The target was the biotin carboxyl carrier protein of Rhodococcus acetyl-CoA carboxylase.

Target sequence: MAASIAAAPAPAAPPAVDTTGCIEVRAQTVGAFWVAPGPGEPPFVQVGQTVEAGQQIAIVEVMKLMNPVVTPQGGEIVQICATNADLVEFDQPLFLIRPTDG

Starting minibinder: SNEKKLERLKELFLKFLDTASEEIKKEVIAKVDEMVKSPRAIDIFLFVLENATPGVLKESFEYSKKTDGVKSLEEFKLDVVKDMIAFAKANQ

Co-folded model of the target and the binder:
Amino acid sequence: MAASIAAAPAPAAPPAVDTTGCIEVRAQTVGAFWVAPGPGEPPFVQVGQTVEAGQQIAIVEVMKLMNPVVTPQGGEIVQICATNADLVEFDQPLFLIRPTDG
Amino acid sequence: SNEKKLERLKELFLKFLDTASEEIKKEVIAKVDEMVKSPRAIDIFLFVLENATPGVLKESFEYSKKTDGVKSLEEFKLDVVKDMIAFAKANQ
């Protein structure tokens, strides 16, 4: 018996991404998601980029406080799961990272 | 417990408002007591204030100076607290 909720990827999903072995970096609080430190500035990271443990990869802004989002492990950015300027919720996935650290 | 969370939150608010007058601190602490009705807000504020390091405050204040014209760190901190209180009331 097929589970009805396993039938399709989320609506408007990008091309399928292999998530095997990836870790998720999740929002630690509600807030506005920012991929860059300011308007017109380059993003902290891009899909395909290698990052190191502790590297800042985004901001979640809560009540004017710019909370850095950092990766817990080094690896490759596989996917940016949230949209710049959108509200994110507690525990919402923000990034998929394929670890390179052993 | 919510009681221990509120005690910690009061400590964090007082630390955050270290340069504010005693009258302002007293008013804010009274509002924090009302937050028992908003347990989700308590959890958010605990995280946010625990992580309001000098670096986070400096970056946030500089951004607010440019975008909102805030004139001092104290004014910025009061704006933050005002937003927190409003959020807690809206989410009871």
């Amino acid at each position: 018996m097929a589970a009805s909720i396993a039938a399709a990827p989320a609506p408007a999903a990008p091309p399928a991404v292999d998530t095997t072995g990836c870790i998720e970096v999740r929002a630690q609080t509600v807030g506005a998601f920012w991929v860059a430190p300011g308007p017109g500035e380059p993003p902290f990271v891009q899909v395909g980029q290698t990052v190191e443990a502790g590297q800042q990869i985004a901001i979640v802004e809560v009540m004017k406080l710019m909370n850095p989002v950092v990766t817990p492990q080094g690896g490759e950015i596989v996917q940016i799961c949230a949209t710049n300027a959108d509200l994110v919720e507690f525990d919402q996935p923000l990034f998929l990272i394929r670890p390179t650290d052993g | 417990s919510n009681e221990k969370k509120l005690e910690r939150l009061k400590e964090l608010f007082l630390k955050f408002l270290d340069t504010a007058s005693e009258e302002i601190k007293k008013e804010v602490i009274a509002k924090v007591d009302e937050m028992v009705k908003s347990p989700r807000a308590i959890d958010i504020f605990l995280f946010v204030l625990e992580n309001a390091t000098p670096g986070v405050l400096k970056e946030s204040f500089e951004y607010s100076k440019k975008t909102d014209g805030v004139k001092s760190l104290e004014e910025f901190k009061l704006d933050v607290v005002k937003d927190m209180i409003a959020f807690a009331k809206a989410n009871q």

All structures and binding effects described here came from computation rather than experiment.

## Mutant 1: V48R/Y63L

Binder V48 lay against target V62 and L65, and binder Y63 against target M66. The mutant ranked far lower than the starting design, which remained the parent. No reliable binding pose emerged. A long, charged arginine may have fitted poorly among nonpolar side chains, although the leucine could also have contributed.

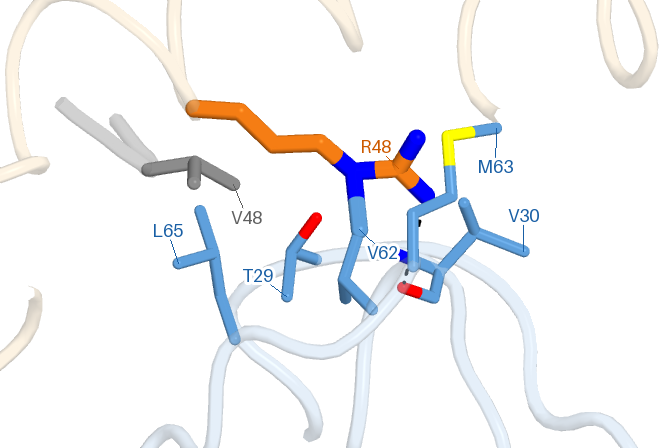
V48R near target T29, V30, V62, M63 and L65, with the old side chain gray, the new one orange and the target blue. Dashes in these pictures mark polar contacts in a single prediction; the text counts only contacts that most of the models share.

## Mutant 2: D43R/F87M

Binder D43 had no consistent target contact, while F87 rested on target M63. The predicted effect was positive, and this mutant became the parent. Binder R43 and its neighbor I44 now met target F90, and M87 kept the M63 contact. Arginine can lie along an aromatic ring and probably suited this acidic loop better than aspartate, but neither substitution was tested alone.

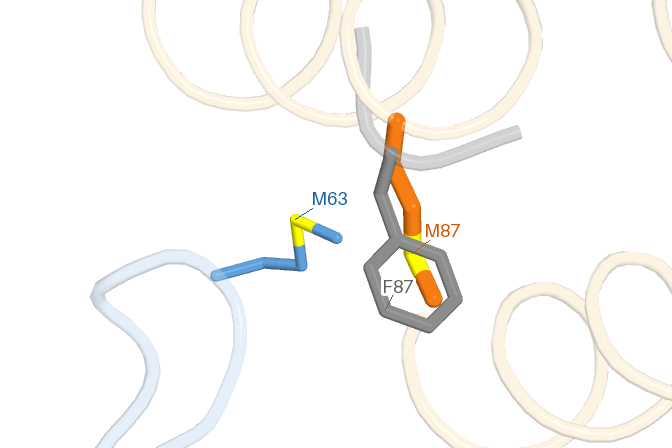
F87M beside target M63.

## Mutant 3: I44D/V48A

In the parent, I44 touched target V30 and F90, and V48 touched target V62, M63 and L65. The pair underperformed badly in silico and was dropped. D44 retained only V30, and A48 merely grazed V62 and L65. Adding a charge and shortening a side chain probably left this hydrophobic surface poorly covered.

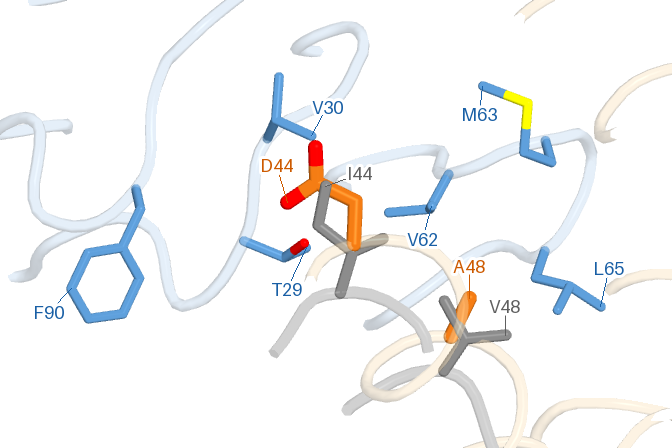
I44D/V48A with target T29, V30, V62, M63, L65 and F90.

## Mutant 4: N51Y/D68E

Binder N51 only brushed target N67, as D68 did target K64. The mutant ranked far worse, so the parent stood. Both new residues remained marginal, while binder R43 and I44 lost target F90. A shift in pose may have been responsible, but the local contacts did not explain it.

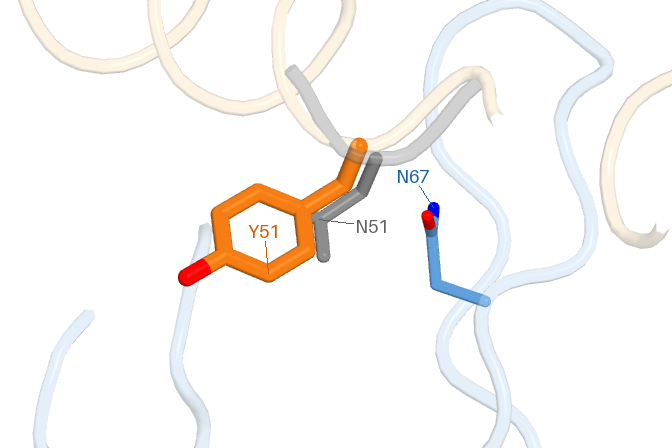
N51Y next to target N67.

## Mutant 5: F45Y/Y63Q

The parent's F45 made slight contact with target M63, and its Y63 leaned on target M66. This combination ranked lower and was not kept. Y45 settled against M63, Q63 retained M66, and binder D68 gained a salt bridge to target K64. Binder R43 and I44 again left target F90, a loss that may have outweighed the gains.

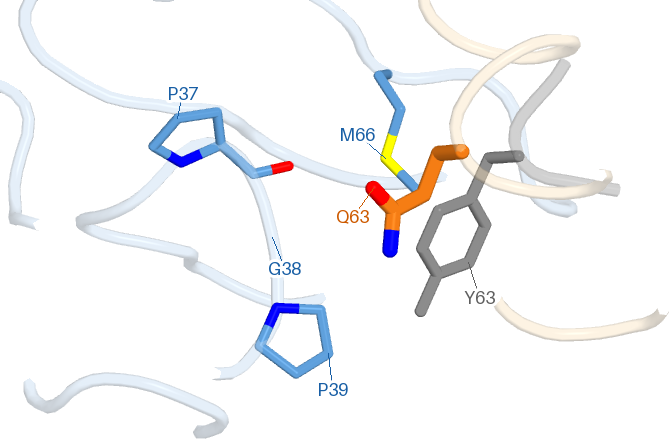
Y63Q with target P37, G38, P39 and M66.

## Mutant 6: D33R/Y63R

Binder D33, in helix 2, had no lasting contact with the target, whereas Y63 touched target M66. The mutant outperformed the parent in silico and replaced it. R63 kept M66 and added a hydrogen bond to the backbone of target P37, while binder T67 reached target P39. Arginine's long stem and hydrogen-bonding tip plausibly served both roles. R33 made no stable contact, though an indirect contribution could not be excluded.

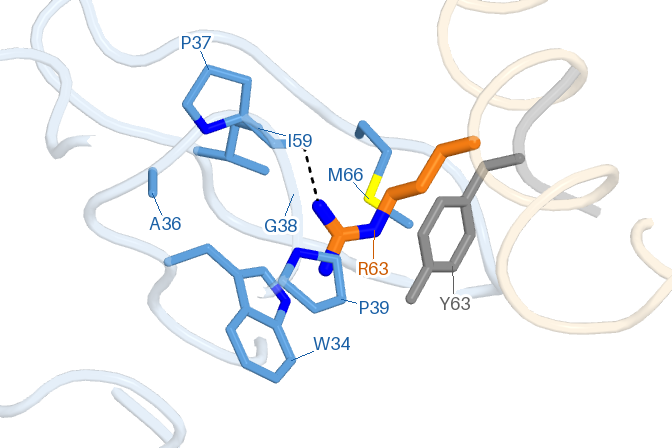
Y63R among target W34, A36, P37, G38, P39, I59 and M66.

## Mutant 7: V56A/S60V

Binder V56 skimmed target L65 through P68. Binder S60 sat against target L65 and hydrogen-bonded to the M66 backbone. The predicted effect was strongly negative, and the parent was retained. The mutant had no dependable pose. Valine lacks serine's hydroxyl and is bulkier, so it may have disrupted the close approach to the target strand, though V56A was not separately assessed.

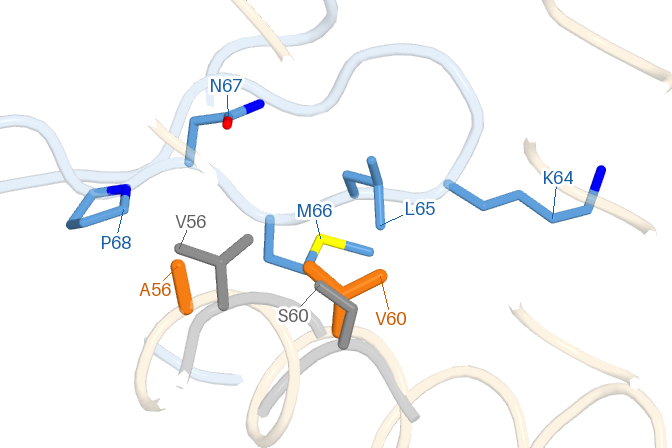
V56A/S60V laid onto the parent's pose, with target K64, L65, M66, N67 and P68.

## Mutant 8: L57E/M87W

Binder L57 lightly touched target L65, and M87 lay on target M63. Ranking far below the parent, the mutant was set aside. E57 made no persistent contact, and W87 still met M63. Elsewhere, binder R43 lost its salt bridge to target D91, I44 lost target F90, and F47 lost target N67. The large indole may have displaced the binder, or the glutamate may have disturbed its helix packing.

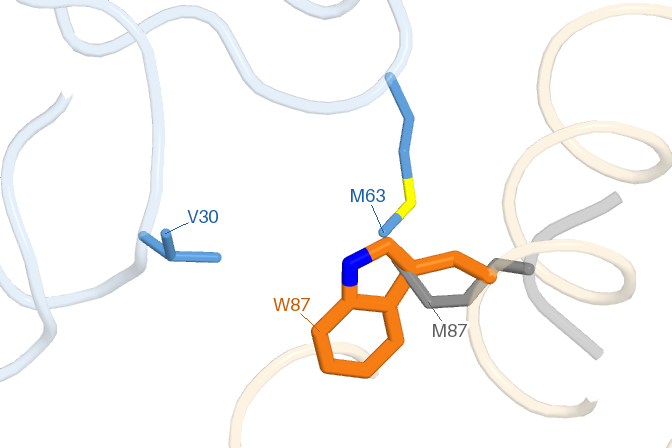
M87W with target V30 and M63.

## Mutant 9: R43I/F47W

Binder R43 rested on target F90 and paired with D91, while F47 covered target Q28, T29 and N67. The mutant ranked much worse and was discarded. W47 kept the same partners, but I43 had no steady ones, and binder I44 lost F90. Isoleucine lacked the reach and charge that probably held this loop, and tryptophan's bulk may have added to the cost.

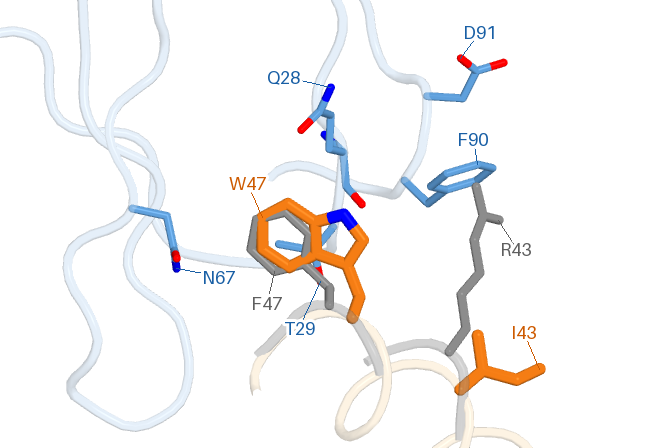
R43I/F47W with target Q28, T29, N67, F90 and D91.

## Mutant 10: R63F/D83S

Binder R63 linked the target's P37 backbone and M66, while D83 touched target M63 and formed a salt bridge with K64. In silico, the mutant underperformed by a wide margin, leaving the parent in place. F63 kept only M66, and S83 scarcely reached M63 or K64. Binder D68 picked up a bridge to K64, but this apparently could not offset the lost polar interactions.

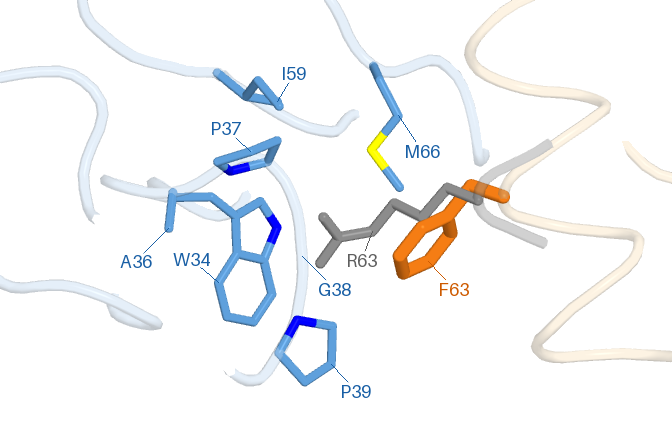
R63F among target W34, A36, P37, G38, P39, I59 and M66.

## Mutant 11: A52L/L57S

Binder A52, in a loop, and L57, in helix 4, both grazed target L65. A large negative effect was predicted, and neither substitution was carried forward. L52 packed against L65, while S57 had no regular contact. Binder V48 traded target V62 and M63 for L65, suggesting that the changes rearranged the existing packing instead of adding to it.

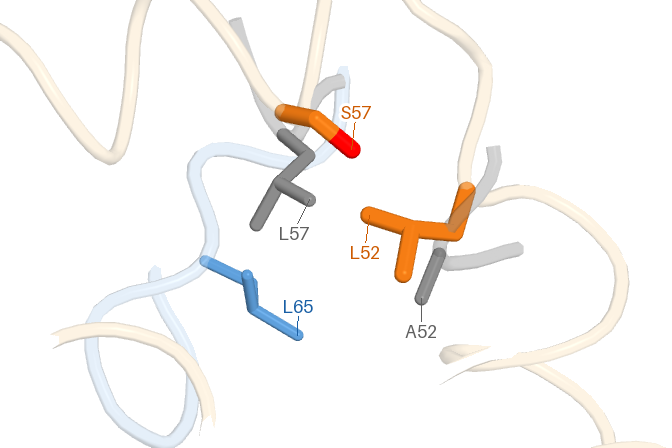
A52L/L57S around target L65.

## Mutant 12: I44V/F47W

The parent's I44 contacted target F90, and its F47 contacted target Q28, T29 and N67. The parent stayed, as the mutant ranked far lower. All those contacts survived, and V44 also touched target V30, so the contacts did not account for the drop. Both mutants carrying W47 fared very poorly, hinting that the larger ring fitted less well.

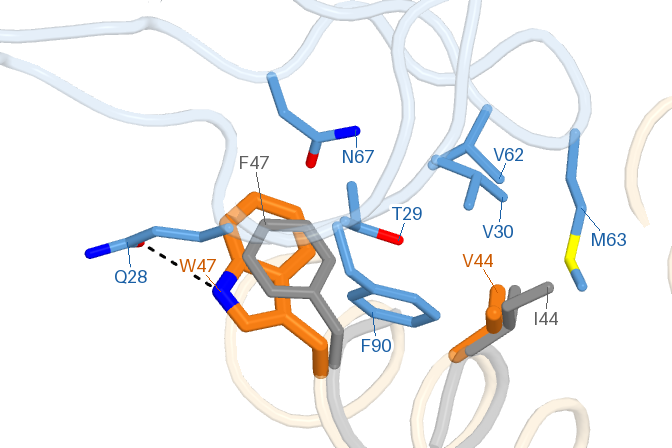
I44V/F47W with target Q28, T29, V30, V62, M63, N67 and F90.

## Mutant 13: R43M/I44V

Binder R43 and I44 shared target F90, with R43 also bridging to target D91. The mutant ranked worse and was not adopted. Both new residues held F90, but the D91 bridge disappeared, as did one between binder R40 and target E89. A new bridge joined binder K66 to target E41. Methionine seemed to reproduce arginine's packing without its charge. The milder decline than with I44V/F47W also cast further suspicion on W47.

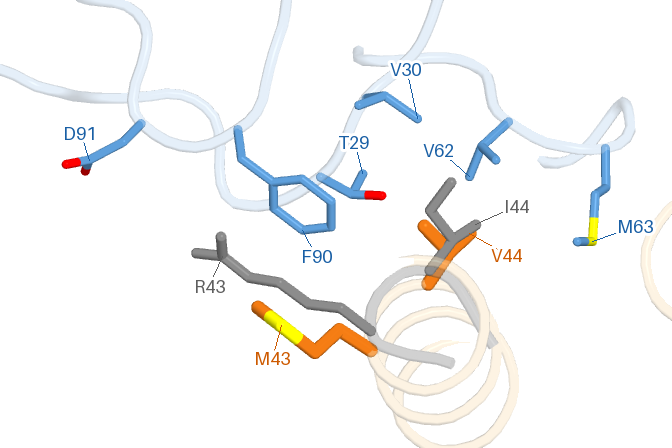
R43M/I44V with target T29, V30, V62, M63, F90 and D91.

## Mutant 14: R43N/D83E

Binder R43 engaged target F90 and D91, and D83 engaged target M63 and K64. The predicted effect was sharply negative, so the parent was unchanged. N43 made no sustained contact, and binder I44 lost F90. E83 touched both earlier partners, but the K64 salt bridge passed to binder D68. Asparagine was probably too short, and glutamate may have placed its charge less well.

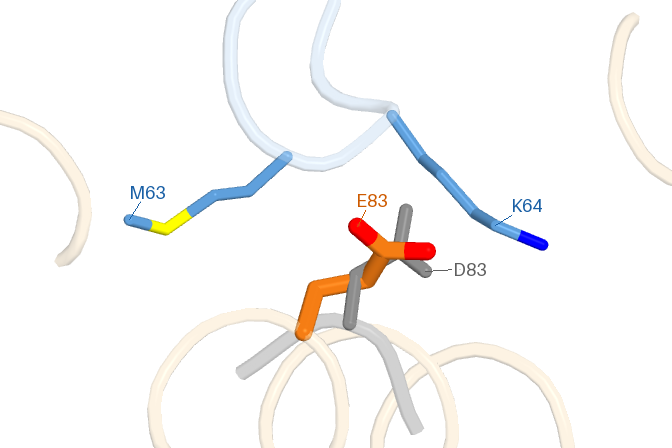
D83E beside target M63 and K64.

## Mutant 15: R40N/F47L

Binder R40 formed a salt bridge with target E89, and F47 spread over target Q28, T29 and N67. The mutant heavily underperformed the parent in silico and was dropped. Its position on the target could not be predicted with confidence. Removing the charge, the flat ring or both may have weakened the hold of helix 3.

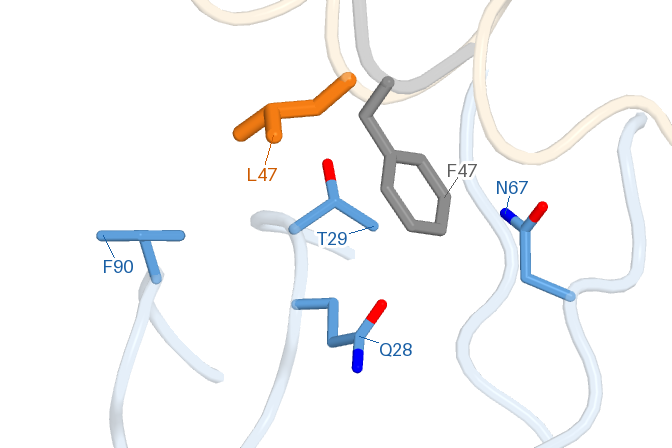
F47L with target Q28, T29, N67 and F90.

## Mutant 16: F45V/M84P

Binder F45 and M84 both pressed against target M63. This mutant ranked far lower, and the parent was kept. V45 still touched M63, but P84 had no stable contact, and binder D79 and D83 lost their packing on target K64 and M63, respectively. Proline cannot donate a backbone hydrogen bond and probably distorted helix 5, although the smaller valine may also have mattered.

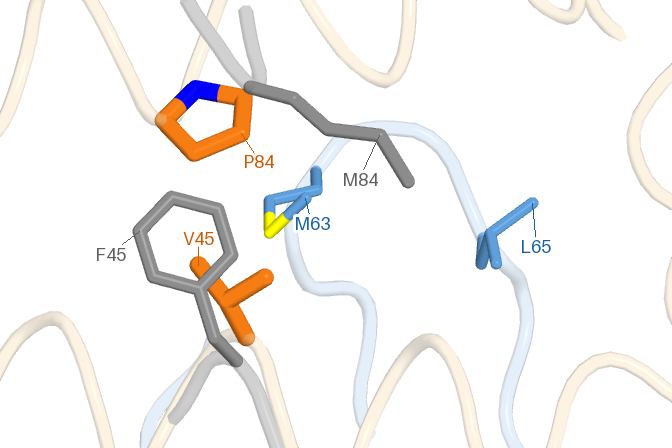
F45V/M84P with target M63 and L65.

## The resulting design

The best design was mutant 6, carrying D33R/D43R/Y63R/F87M. It ranked far higher than the start and had a confidently predicted interface.

Final sequence: SNEKKLERLKELFLKFLDTASEEIKKEVIAKVREMVKSPRAIRIFLFVLENATPGVLKESFERSKKTDGVKSLEEFKLDVVKDMIAMAKANQ

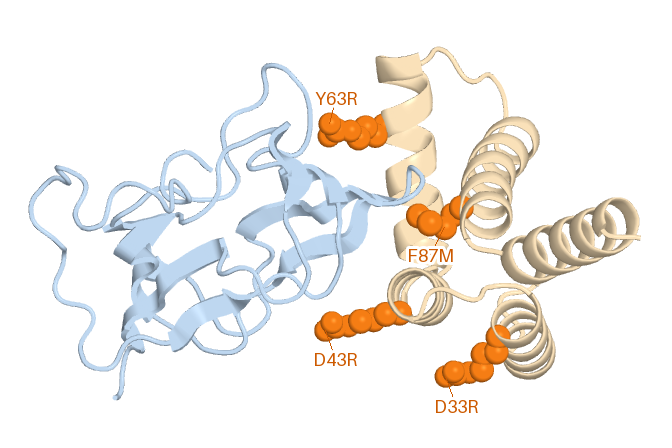
The final complex, with the target pale blue, the binder pale orange and side chains that differ from the start as orange spheres.

## What the target wants

The predictions favored a hydrophobic center with polar contacts around it, though paired substitutions left individual contributions uncertain. Binder F45, V48, F76, V80, M84 and M87 supplied nonpolar cover for target V62, M63 and L65. Phenylalanine at binder position 47 suited target Q28, T29 and N67, and a small hydroxyl side chain at 60 suited the target's M66 backbone.

At the edges, the favored design placed binder R40 and R43 against target E89 and D91, with R43 and I44 on target F90. That F90 contact was lost in several lower-ranking mutants. Binder position 63 did best with arginine spanning target M66 and the P37 backbone, and position 83 with aspartate facing target K64.

The predictions argued against charged residues at binder positions 44, 48 and 57, neutral replacements for the interface arginines, tryptophan at 47 or 87, valine at 60 and proline within helix 5. New contacts around target L65 or K64 did not pay off when established ones were lost.